# Redesigning an antibody Fv against the bacterial toxin RelE2, mutation by mutation

The target is RelE2, a bacterial toxin of the RelE family, whose members are usually paired with an antitoxin that keeps them in check.

Target, RelE2: MPIVWLPAAVQDIIHIRTYISDNDPVSARNVAQRIDQSVSNLAKMPNMGRPGRLLGTRELVVSGTPYLAVYRVQNSRVEILRVLHGRQPFPDNDTI

Starting antibody Fv, heavy then light variable domain: VH: QVQLQQSGAELVRAGSSVKMSCKASGYTFTDSFMNWVKQRPGQGLEWIGYILVVIGSTSYNEKFKGKTTLTVDRSSSTAYMQLRSLTSEDAAVYFCARAIVKDEYIPYGFSDSWGQGTTLTVSS VL: DIQMTQTTSSLSASLGDRVTISCRASQDVSSYLNWYQQKPDGTVKLLIYYASKLESGVPSRFSGSGSGTDYSLTISNLEHEDIATYFCQQGGSYHSTFGGGTKLEIK

Co-folded model of the target and the binder:
């Protein structure tokens, strides 16, 4: 099942990588690798994330990081909606 | 100004591999996708795949899986495409072309800036 | 994969003319359709994205229209610099595809 990155999710990972790189460039590379690796697993196992806080979404904890991927399975694709810090307030459906 | 400078023309033996480059400037390289496109004479344009630069995620046209490897070097703002097991079918011009988030739209395969193309010739 | 058809492979027109280039998708692409210009020297640039949005720096004589499966590029007031091949491209699926191109010549 193909993985599709929506605009807000791309912006989230750009921000995360920039933020971490300002403090610890080695950790920024490691976090990026973990995000890619964890999200890639959804191609074979689209239901491995938990039911999400927003209706119609699921959440995948990015192992070894404080981040989670908010996604949905739609049109035979895994659509990555957001990548958020686990303690961030969740956006409503209008901001996805 | 956004520029994508591709490596020079290649003449390569059938059966070998080639790796061509696309050096980006004038924008934040990690904020983008890099698409690659093939053009054979009289065949039009054919999408090969993209790489999401920030994390290195790739997506390939099924036709090019196994033929092509897309990579980036973020420190030099350079995207690479490797073609392997070359045949006469691979002789073409190859473009790199960037895509960014634009007006909240990311159409897959969308490309707002193009490199000049790299001509690949395959000898027997 | 979504097939993109440009039934007119070449067309010829006079300076100052208005021409319309058609593009048809094998299935609904929801306006995720782009138009590119390839000059005779091989350089490619984006003209129109999302069916009708004009790219920055592109002359306003270029316009795009359509929805669903049927799309058009219109070029008004043809100039010599408009000698090129025009390609449509769909981005409504994760695998992009191009139309076969329409070569524009000026008499």
């Amino acid at each position: 099942m193909p993985i599709v990155w929506l605009p807000a999710a791309v912006q989230d990972i750009i921000h995360i990588r920039t933020y971490i790189s300002d403090n610890d460039p080695v950790s920024a590379r490691n976090v990026a690798q973990r995000i890619d690796q964890s999200v890639s697993n959804l191609a074979k196992m689209p239901n491995m994330g938990r039911p999400g806080r927003l209706l119609g979404t699921r959440e995948l904890v990015v192992s070894g990081t404080p981040y989670l991927a908010v996604y949905r399975v739609q049109n035979s694709r895994v659509e990555i909606l957001r990548v958020l810090h686990g303690r961030q307030p969740f956006p409503d459906n209008d901001t996805i | 100004q956004v520029q994508l400078q591709q490596s020079g023309a290649e003449l390569v033996r059938a059966g070998s591999s080639v790796k061509m480059s696309c050096k980006a400037s004038g924008y934040t390289f990690t904020d983008s996708f890099m698409n690659w496109v093939k053009q054979r004479p009289g065949q039009g344009l054919e999408w090969i795949g993209y790489i999401l630069v920030v994390i290195g995620s790739t997506s390939y046209n099924e036709k090019f899986k196994g033929k092509t490897t897309l990579t980036v070097d973020r420190s030099s703002s350079t995207a690479y495409m490797q073609l392997r097991s070359l045949t006469s079918e691979d002789a073409a011009v190859y473009f790199c072309a960037r895509a960014i988030v634009k007006d909240e739209y990311i159409p897959y395969g969308f490309s707002d800036s193009w490199g000049q193309g790299t001509t690949l010739t395959v000898s027997s | 994969d979504i097939q993109m058809t440009q039934t007119t492979s070449s067309l010829s027109a006079s300076l100052g003319d208005r021409v319309t280039i058609s593009c048809r998708a094998s299935q609904d692409v929801s306006s995720y359709l782009n138009w590119y210009q390839q000059k005779p020297d091989g350089t490619v640039k984006l003209l129109i994205y999302y069916a009708s949005k004009l790219e920055s720096g592109v002359p306003s004589r270029f316009s795009g229209s359509g929805s669903g499966t049927d799309y058009s590029l219109t070029i008004s007031n043809l100039e010599h610099e408009d000698i090129a091949t025009y390609f449509c491209q769909q981005g409504g699926s994760y695998h992009s595809t191009f139309g076969g191109g329409t070569k524009l010549e000026i008499k």

Every structure and every ranking below is a model's computed opinion of the interface; nothing here was measured at the bench. Antibody residues carry the prefix H: (heavy chain) or L: (light chain) and are counted sequentially along each chain; residues without a prefix belong to the target.

## The site

The modelled epitope is a greasy groove with charged edges. A strand supplies I3, V4 and W5, and helices supply P7, V10, I13, I14 and A32. Around them sit R17, R29 and R77, which are positive, and D36, which is negative.

In the starting design, the second heavy-chain loop does much of the work. H:L52 lies against W5, H:V54 against I13, I14 and R17, and H:I55 against W5, I13, A32 and D36, while H:S57 hydrogen-bonds to D36. H:D31 and H:F33 meet I14 and V10. In the third heavy-chain loop, H:V101 touches P7 and H:Y108 touches V4. L:Y94 reaches P2.

Each candidate below was compared with the parent sequence, meaning the best design up to that point.

## H: L to F at position 52, H: I to L at position 55

Both positions face the groove. In the parent sequence, L52 touched only W5, while I55 covered W5, I13, A32 and D36.

This candidate ranks higher, and both mutations were carried forward. In the model, F52 reached V10 and I13 as well as W5, and L55 exchanged its contact with D36 for one with I35. A likely reason is that the larger, aromatic F covers more of the hydrophobic surface, though the two changes were not separated.

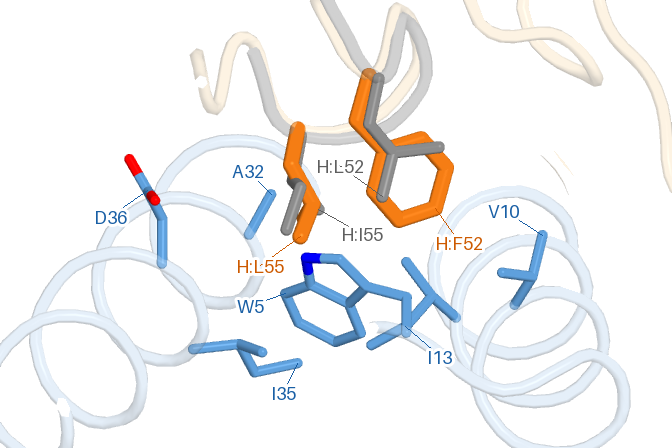
Close-up of H: L to F at position 52 and I to L at position 55, with W5, V10, I13, A32, I35 and D36 of the target; old side chains are gray, new ones orange and target residues blue. Here and below, any dashes link polar atoms that lie close in one sampled model; some don't hold up in repeat predictions, and the text doesn't count them.

## H: F to W at position 52, S to Y at position 57, E to N at position 104

F52 now sat against W5, V10 and I13. S57 held a hydrogen bond to D36, and E104, in the third loop, only grazed P7.

The candidate scores far below the parent sequence, which stayed as it was. The model no longer settled on a way to dock the two proteins, so there are no new contacts to read. Two of the replacements are much bulkier, and crowding is a plausible cause, but the trio cannot be untangled.

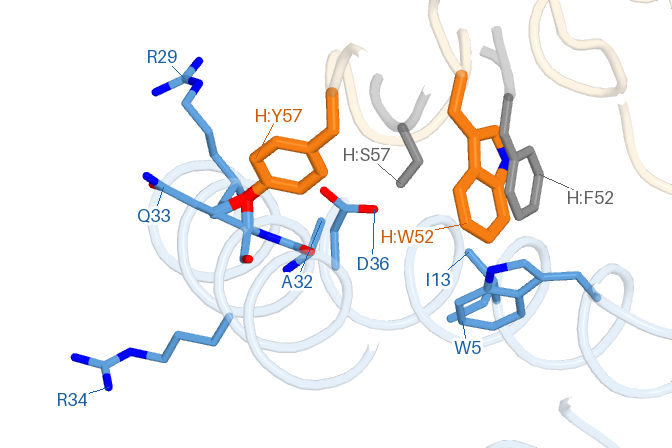
Close-up of H: F to W at position 52 and S to Y at position 57, near W5, I13, R29, A32, Q33, R34 and D36.

## H: D to L at position 103, Y to W at position 108; L: Y to W at position 94

D103 brushed P7, Y108 lay lightly along I3, V4 and W5, and L:Y94 rested on P2.

Together these mutations are predicted to impair binding severely, and none was kept. Again the modelled complex lost its definition. Both aromatic swaps gave up a tyrosine hydroxyl for a larger ring, which may have suited this edge of the site poorly; the loss of D103's charge is an equally open suspect.

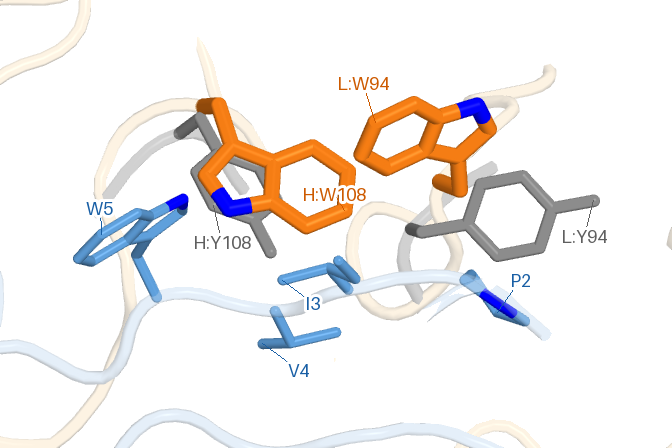
Close-up of H: Y to W at position 108 and L: Y to W at position 94, with P2, I3, V4 and W5.

## H: V to L at position 54, Y to H at position 108; L: G to H at position 92

V54 touched I13 and R17, and its backbone hydrogen-bonded to R17. Y108 still skimmed I3, V4 and W5, and L:G92 sat near R77.

This one ranks far lower, so the parent sequence was unchanged. Some contacts actually grew: L54 added I14, H108 settled on V4, and the backbone of L:H92 hydrogen-bonded to R77. Against that, the backbone bond from position 54 to R17 disappeared, as did F52's contact with I13. Those losses may have outweighed the gains, though so large a drop is not fully explained by them.

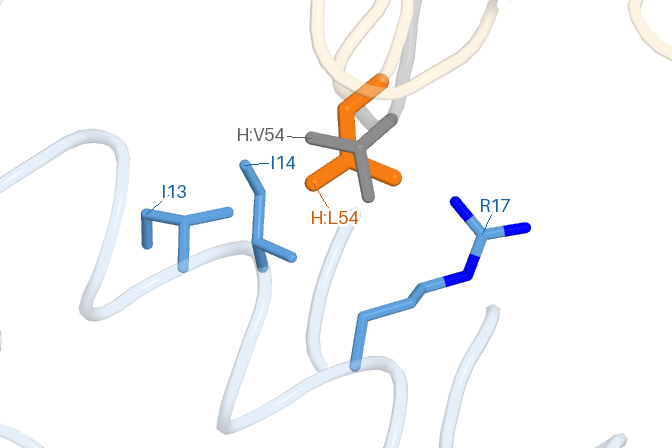
Close-up of H: V to L at position 54, with I13, I14 and R17.

## H: D to G at position 103, E to K at position 104

These neighbors in the third heavy-chain loop both lay at the margin of the interface, each just grazing P7.

The candidate scores above the parent sequence, and both mutations were adopted. Yet G103 and K104 grazed P7 much as their predecessors had. The pair removed two negative charges and added a positive one, but the contacts do not show why that helped.

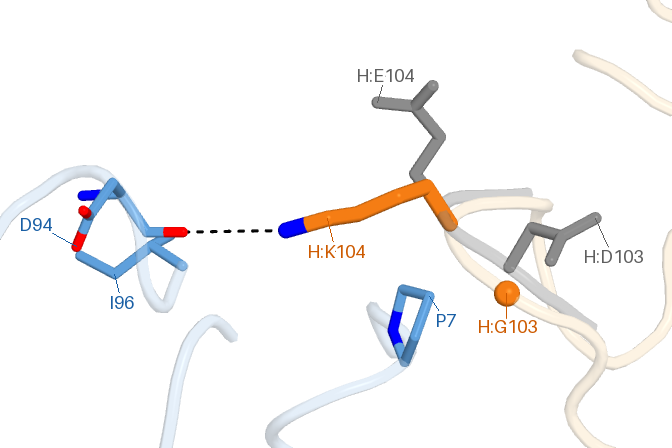
Close-up of H: D to G at position 103 and E to K at position 104, with P7, D94 and I96.

## H: D to G at position 31, F to L at position 52, V to G at position 54

D31, in the first loop, rested on I14. F52 covered W5, V10 and I13, and V54 touched I13 and R17.

Predicted binding fell sharply, and the parent sequence stood. No dependable arrangement of the complex remained. Two of the three mutations strip a side chain down to glycine, so a loss of contact surface is the simplest inference, without saying which position mattered most.

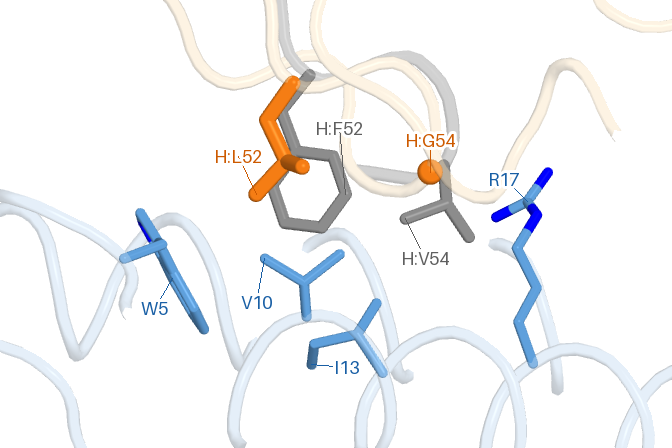
Close-up of H: F to L at position 52 and V to G at position 54, with W5, V10, I13 and R17.

## H: V to I at position 54; L: S to I at position 96

V54 was in its usual place against I13 and R17, while L:S96 had no lasting contact with the target.

The result was level with the parent sequence, and neither mutation was carried forward. I54 gained I14, as its extra carbon might allow. Elsewhere, H:T30 formed a hydrogen bond and H:D31 a salt bridge, both to R17, and L:Y94 met V4. L:I96 still touched nothing consistently. The contacts look richer, but the ranking did not follow them.

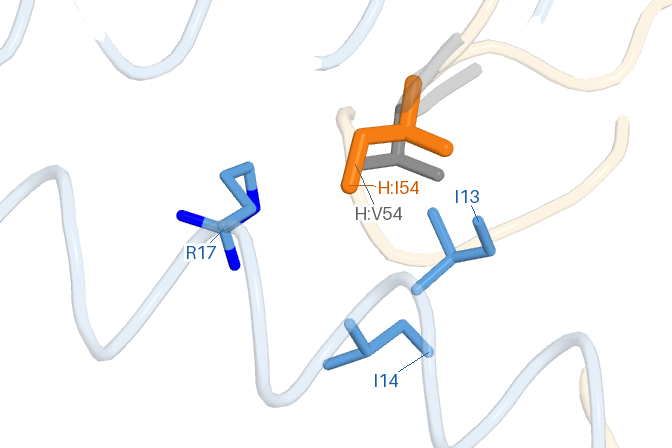
Close-up of H: V to I at position 54, with I13, I14 and R17.

## H: D to N at position 31, S to D at position 57

D31 lay against I14, and S57 hydrogen-bonded to D36.

The candidate is predicted to bind far worse, and it was set aside. The model gave no trustworthy pose. An aspartate at 57 would place a negative charge beside the target's own D36, so repulsion is a reasonable guess, though losing the charge at 31 could also have contributed.

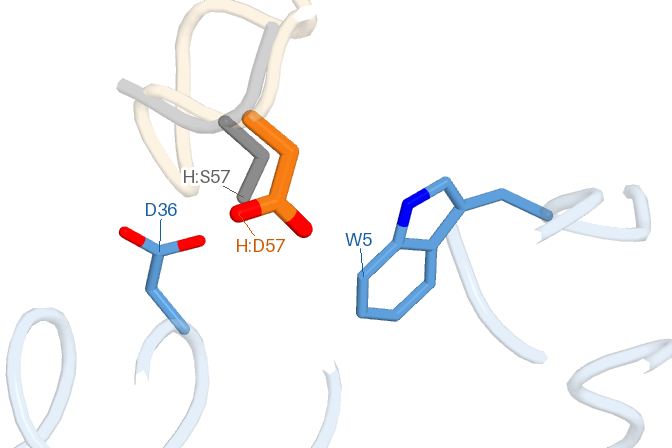
Close-up of H: S to D at position 57, laid onto the earlier design's pose, with W5 and D36.

## H: K to E at position 104, Y to V at position 108

K104 grazed P7, and Y108 skimmed I3, V4 and W5.

This pair ranks far below the parent sequence, which was retained. The docking became uncertain. V is much smaller than Y and has neither ring nor hydroxyl, which may have left the strand poorly covered; the return to a negative charge at 104 is a second possible cause.

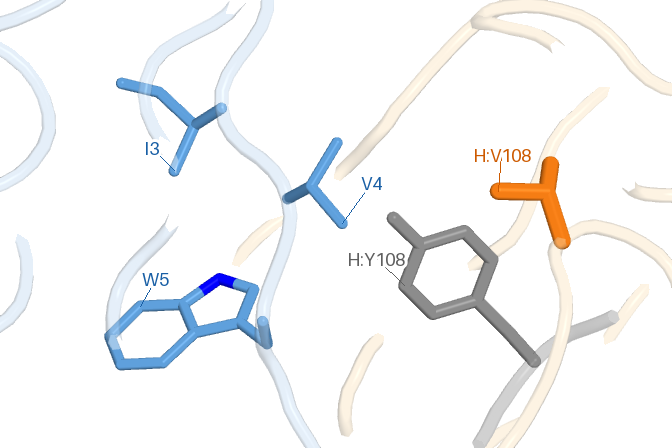
Close-up of H: Y to V at position 108, laid onto the earlier design's pose, with I3, V4 and W5.

## H: F to Y at position 52; L: G to A at position 92

F52 was buried among W5, V10 and I13, and the backbone of L:G92 hydrogen-bonded to R77.

Small as these changes look, the candidate scores much lower, and neither was kept. The model lost confidence in the complex. The tyrosine adds a polar hydroxyl where the neighbors are mostly hydrophobic, a plausible cost, but the light-chain change cannot be excluded.

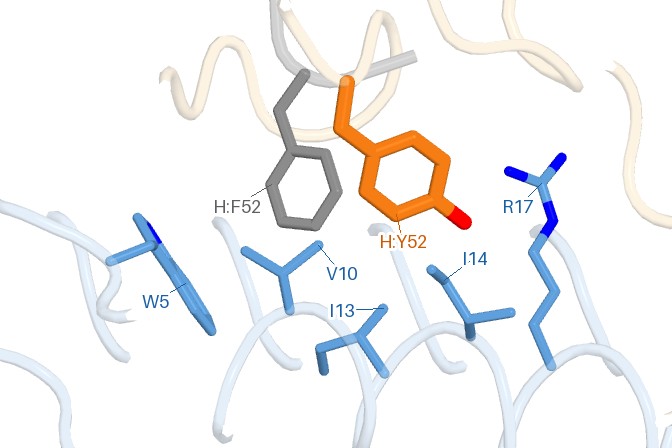
Close-up of H: F to Y at position 52, with W5, V10, I13, I14 and R17.

## H: V to P at position 53, V to I at position 54, I to L at position 106

V53 made no steady contact, V54 touched I13 and R17, and I106 grazed V4 and L6.

This candidate is predicted to improve binding, and all three mutations joined the parent sequence. I54 reached I13, I14 and R17, and its backbone hydrogen-bonded to R29. P53 brushed R29, and L106 behaved much like I106. T30 and D31 both engaged R17, and L55 regained D36, while F52 let go of W5. Because V to I at position 54 had made no difference alongside another mutation, the benefit may depend on P53, L106 or the combination.

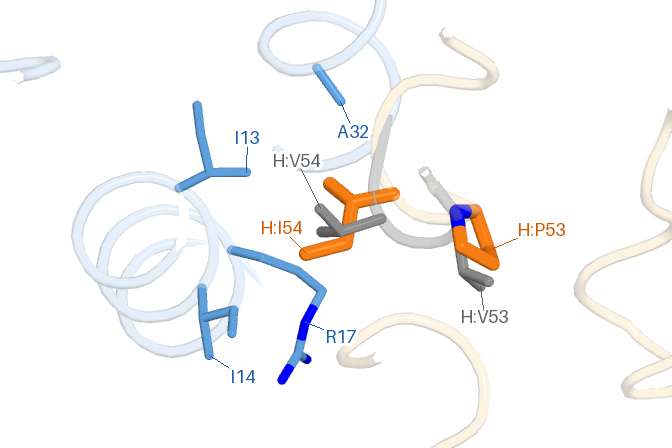
Close-up of H: V to P at position 53 and V to I at position 54, with I13, I14, R17 and A32.

## H: T to V at position 28, D to G at position 31, L to F at position 55

T28 grazed R17. D31 touched I14 and held a salt bridge with R17. L55 spanned W5, I13, A32, I35 and D36.

Predicted binding dropped heavily, leaving the parent sequence in place. The complex was no longer clearly defined. Glycine at 31 cannot form the salt bridge with R17, which probably hurt, but the larger ring at 55 may have done harm too.

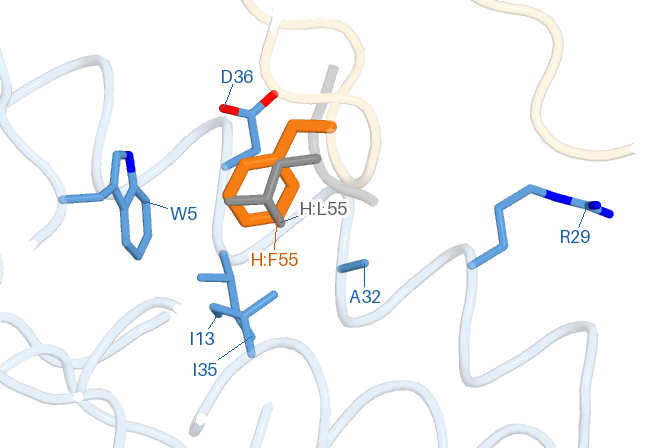
Close-up of H: L to F at position 55, with W5, I13, R29, A32, I35 and D36.

## H: T to I at position 28, D to F at position 31

The parent contacts were those just described: T28 beside R17, and D31 against I14 with its salt bridge to R17.

The candidate ranks far lower and was not adopted. Here the new contacts can be read. F31 kept I14 but lost the salt bridge; T30's hydrogen bond to R17 went as well, and H:V101 released Q11. I28 had no steady contact. Replacing a negative charge with a hydrophobic ring beside an arginine is the likeliest reason.

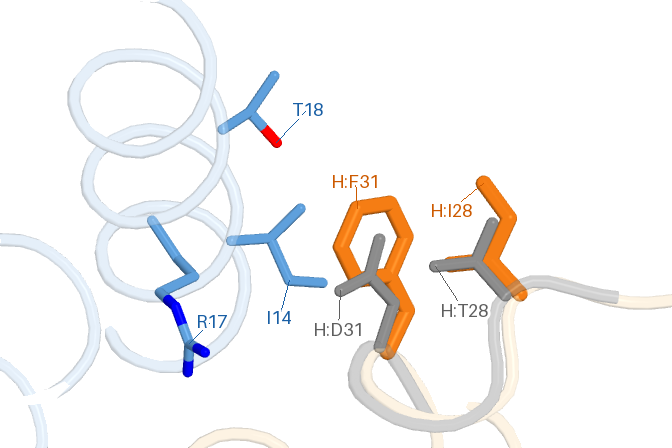
Close-up of H: T to I at position 28 and D to F at position 31, with I14, R17 and T18.

## H: T to Q at position 30; L: G to K at position 92

T30 hydrogen-bonded to R17, and L:G92 by now had no lasting contact.

The candidate scores above the parent sequence, and both mutations were carried forward. Q30 lay against R17 instead of hydrogen-bonding to it, L:Y94 gained a hydrogen bond to N75, and S57 lost its bond to D36. The longer glutamine may simply cover more of R17. L:K92 made no steady contact, so its share is unclear.

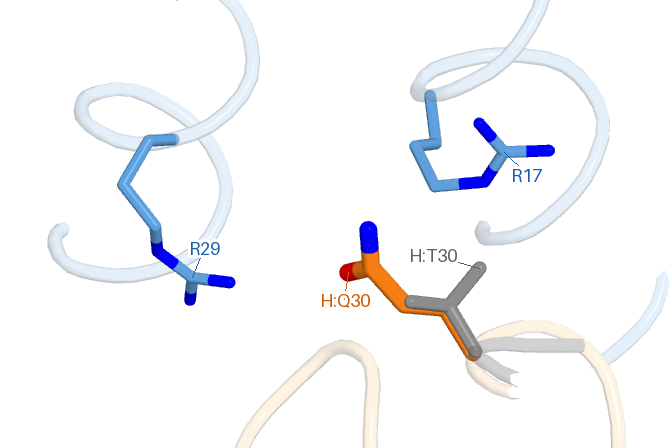
Close-up of H: T to Q at position 30, with R17 and R29.

## H: Y to H at position 105, P to R at position 107

Y105 grazed P7, while P107 was well placed against W5, L6, P7 and V10.

This pair is predicted to impair binding badly, and the parent sequence remained. No reliable pose survived. An arginine at 107 would bring a positive charge into a largely hydrophobic patch, a probable penalty, though the change at 105 came with it.

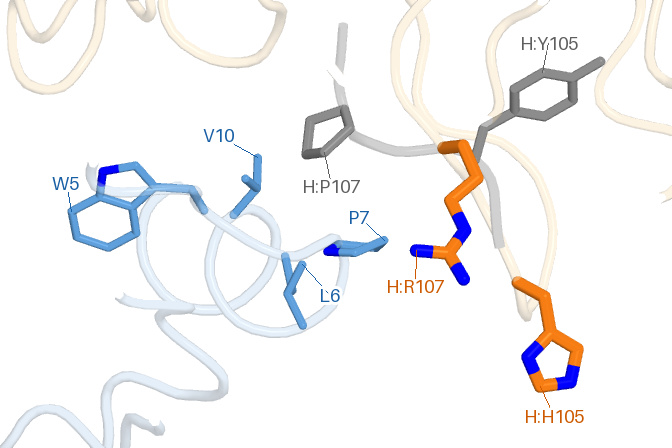
Close-up of H: Y to H at position 105 and P to R at position 107, laid onto the earlier design's pose, with W5, L6, P7 and V10.

## The final design

The best design overall was therefore the one with Q at H:30 and K at L:92, added to the earlier accepted mutations. It ranks far above the starting design, with a confidently modelled interface.

Final antibody Fv, heavy then light variable domain: VH: QVQLQQSGAELVRAGSSVKMSCKASGYTFQDSFMNWVKQRPGQGLEWIGYIFPILGSTSYNEKFKGKTTLTVDRSSSTAYMQLRSLTSEDAAVYFCARAIVKGKYLPYGFSDSWGQGTTLTVSS VL: DIQMTQTTSSLSASLGDRVTISCRASQDVSSYLNWYQQKPDGTVKLLIYYASKLESGVPSRFSGSGSGTDYSLTISNLEHEDIATYFCQQGKSYHSTFGGGTKLEIK

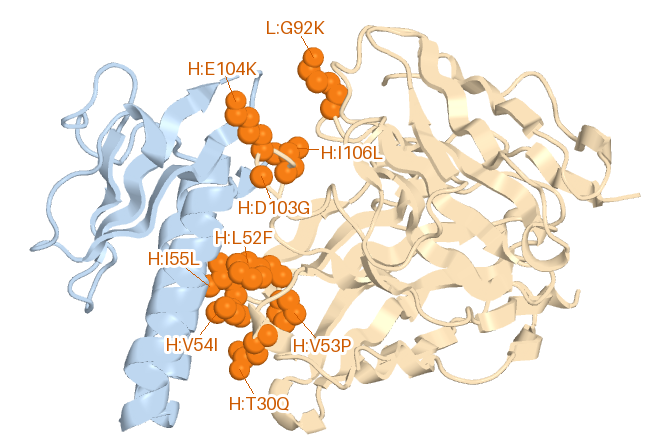
The whole final complex, with the target in pale blue, the binder in pale orange and the side chains that differ from the start as orange spheres.

## What this target wants from a binder

Every candidate changed at least two residues, so these lessons are what the predictions favor, not isolated effects.

The groove around W5, V10, I13 and A32 favors hydrophobic side chains of fitted size. At H:52, F was preferred; W, Y and L all appeared in candidates that fell far behind. At H:55, L served well, and F came with a steep drop. At H:54, V and I were both accepted, whereas L and G featured in losing combinations. P at H:107 covers the same patch, and replacing it with R is best avoided.

The charged rim asks for complementary chemistry. D at H:31 pairs with R17, and candidates with G, N or F there all ranked far lower. Q at H:30 adds cover over R17. Near D36, small S at H:57 is the safer choice: D and Y both came with large losses, even though the final model no longer shows its hydrogen bond.

Y is favored at H:108, where W, H and V all accompanied sharp declines, and at L:94, where it hydrogen-bonds to N75 and E79. G at H:103 and K at H:104 were favored as a pair for reasons the contacts leave open.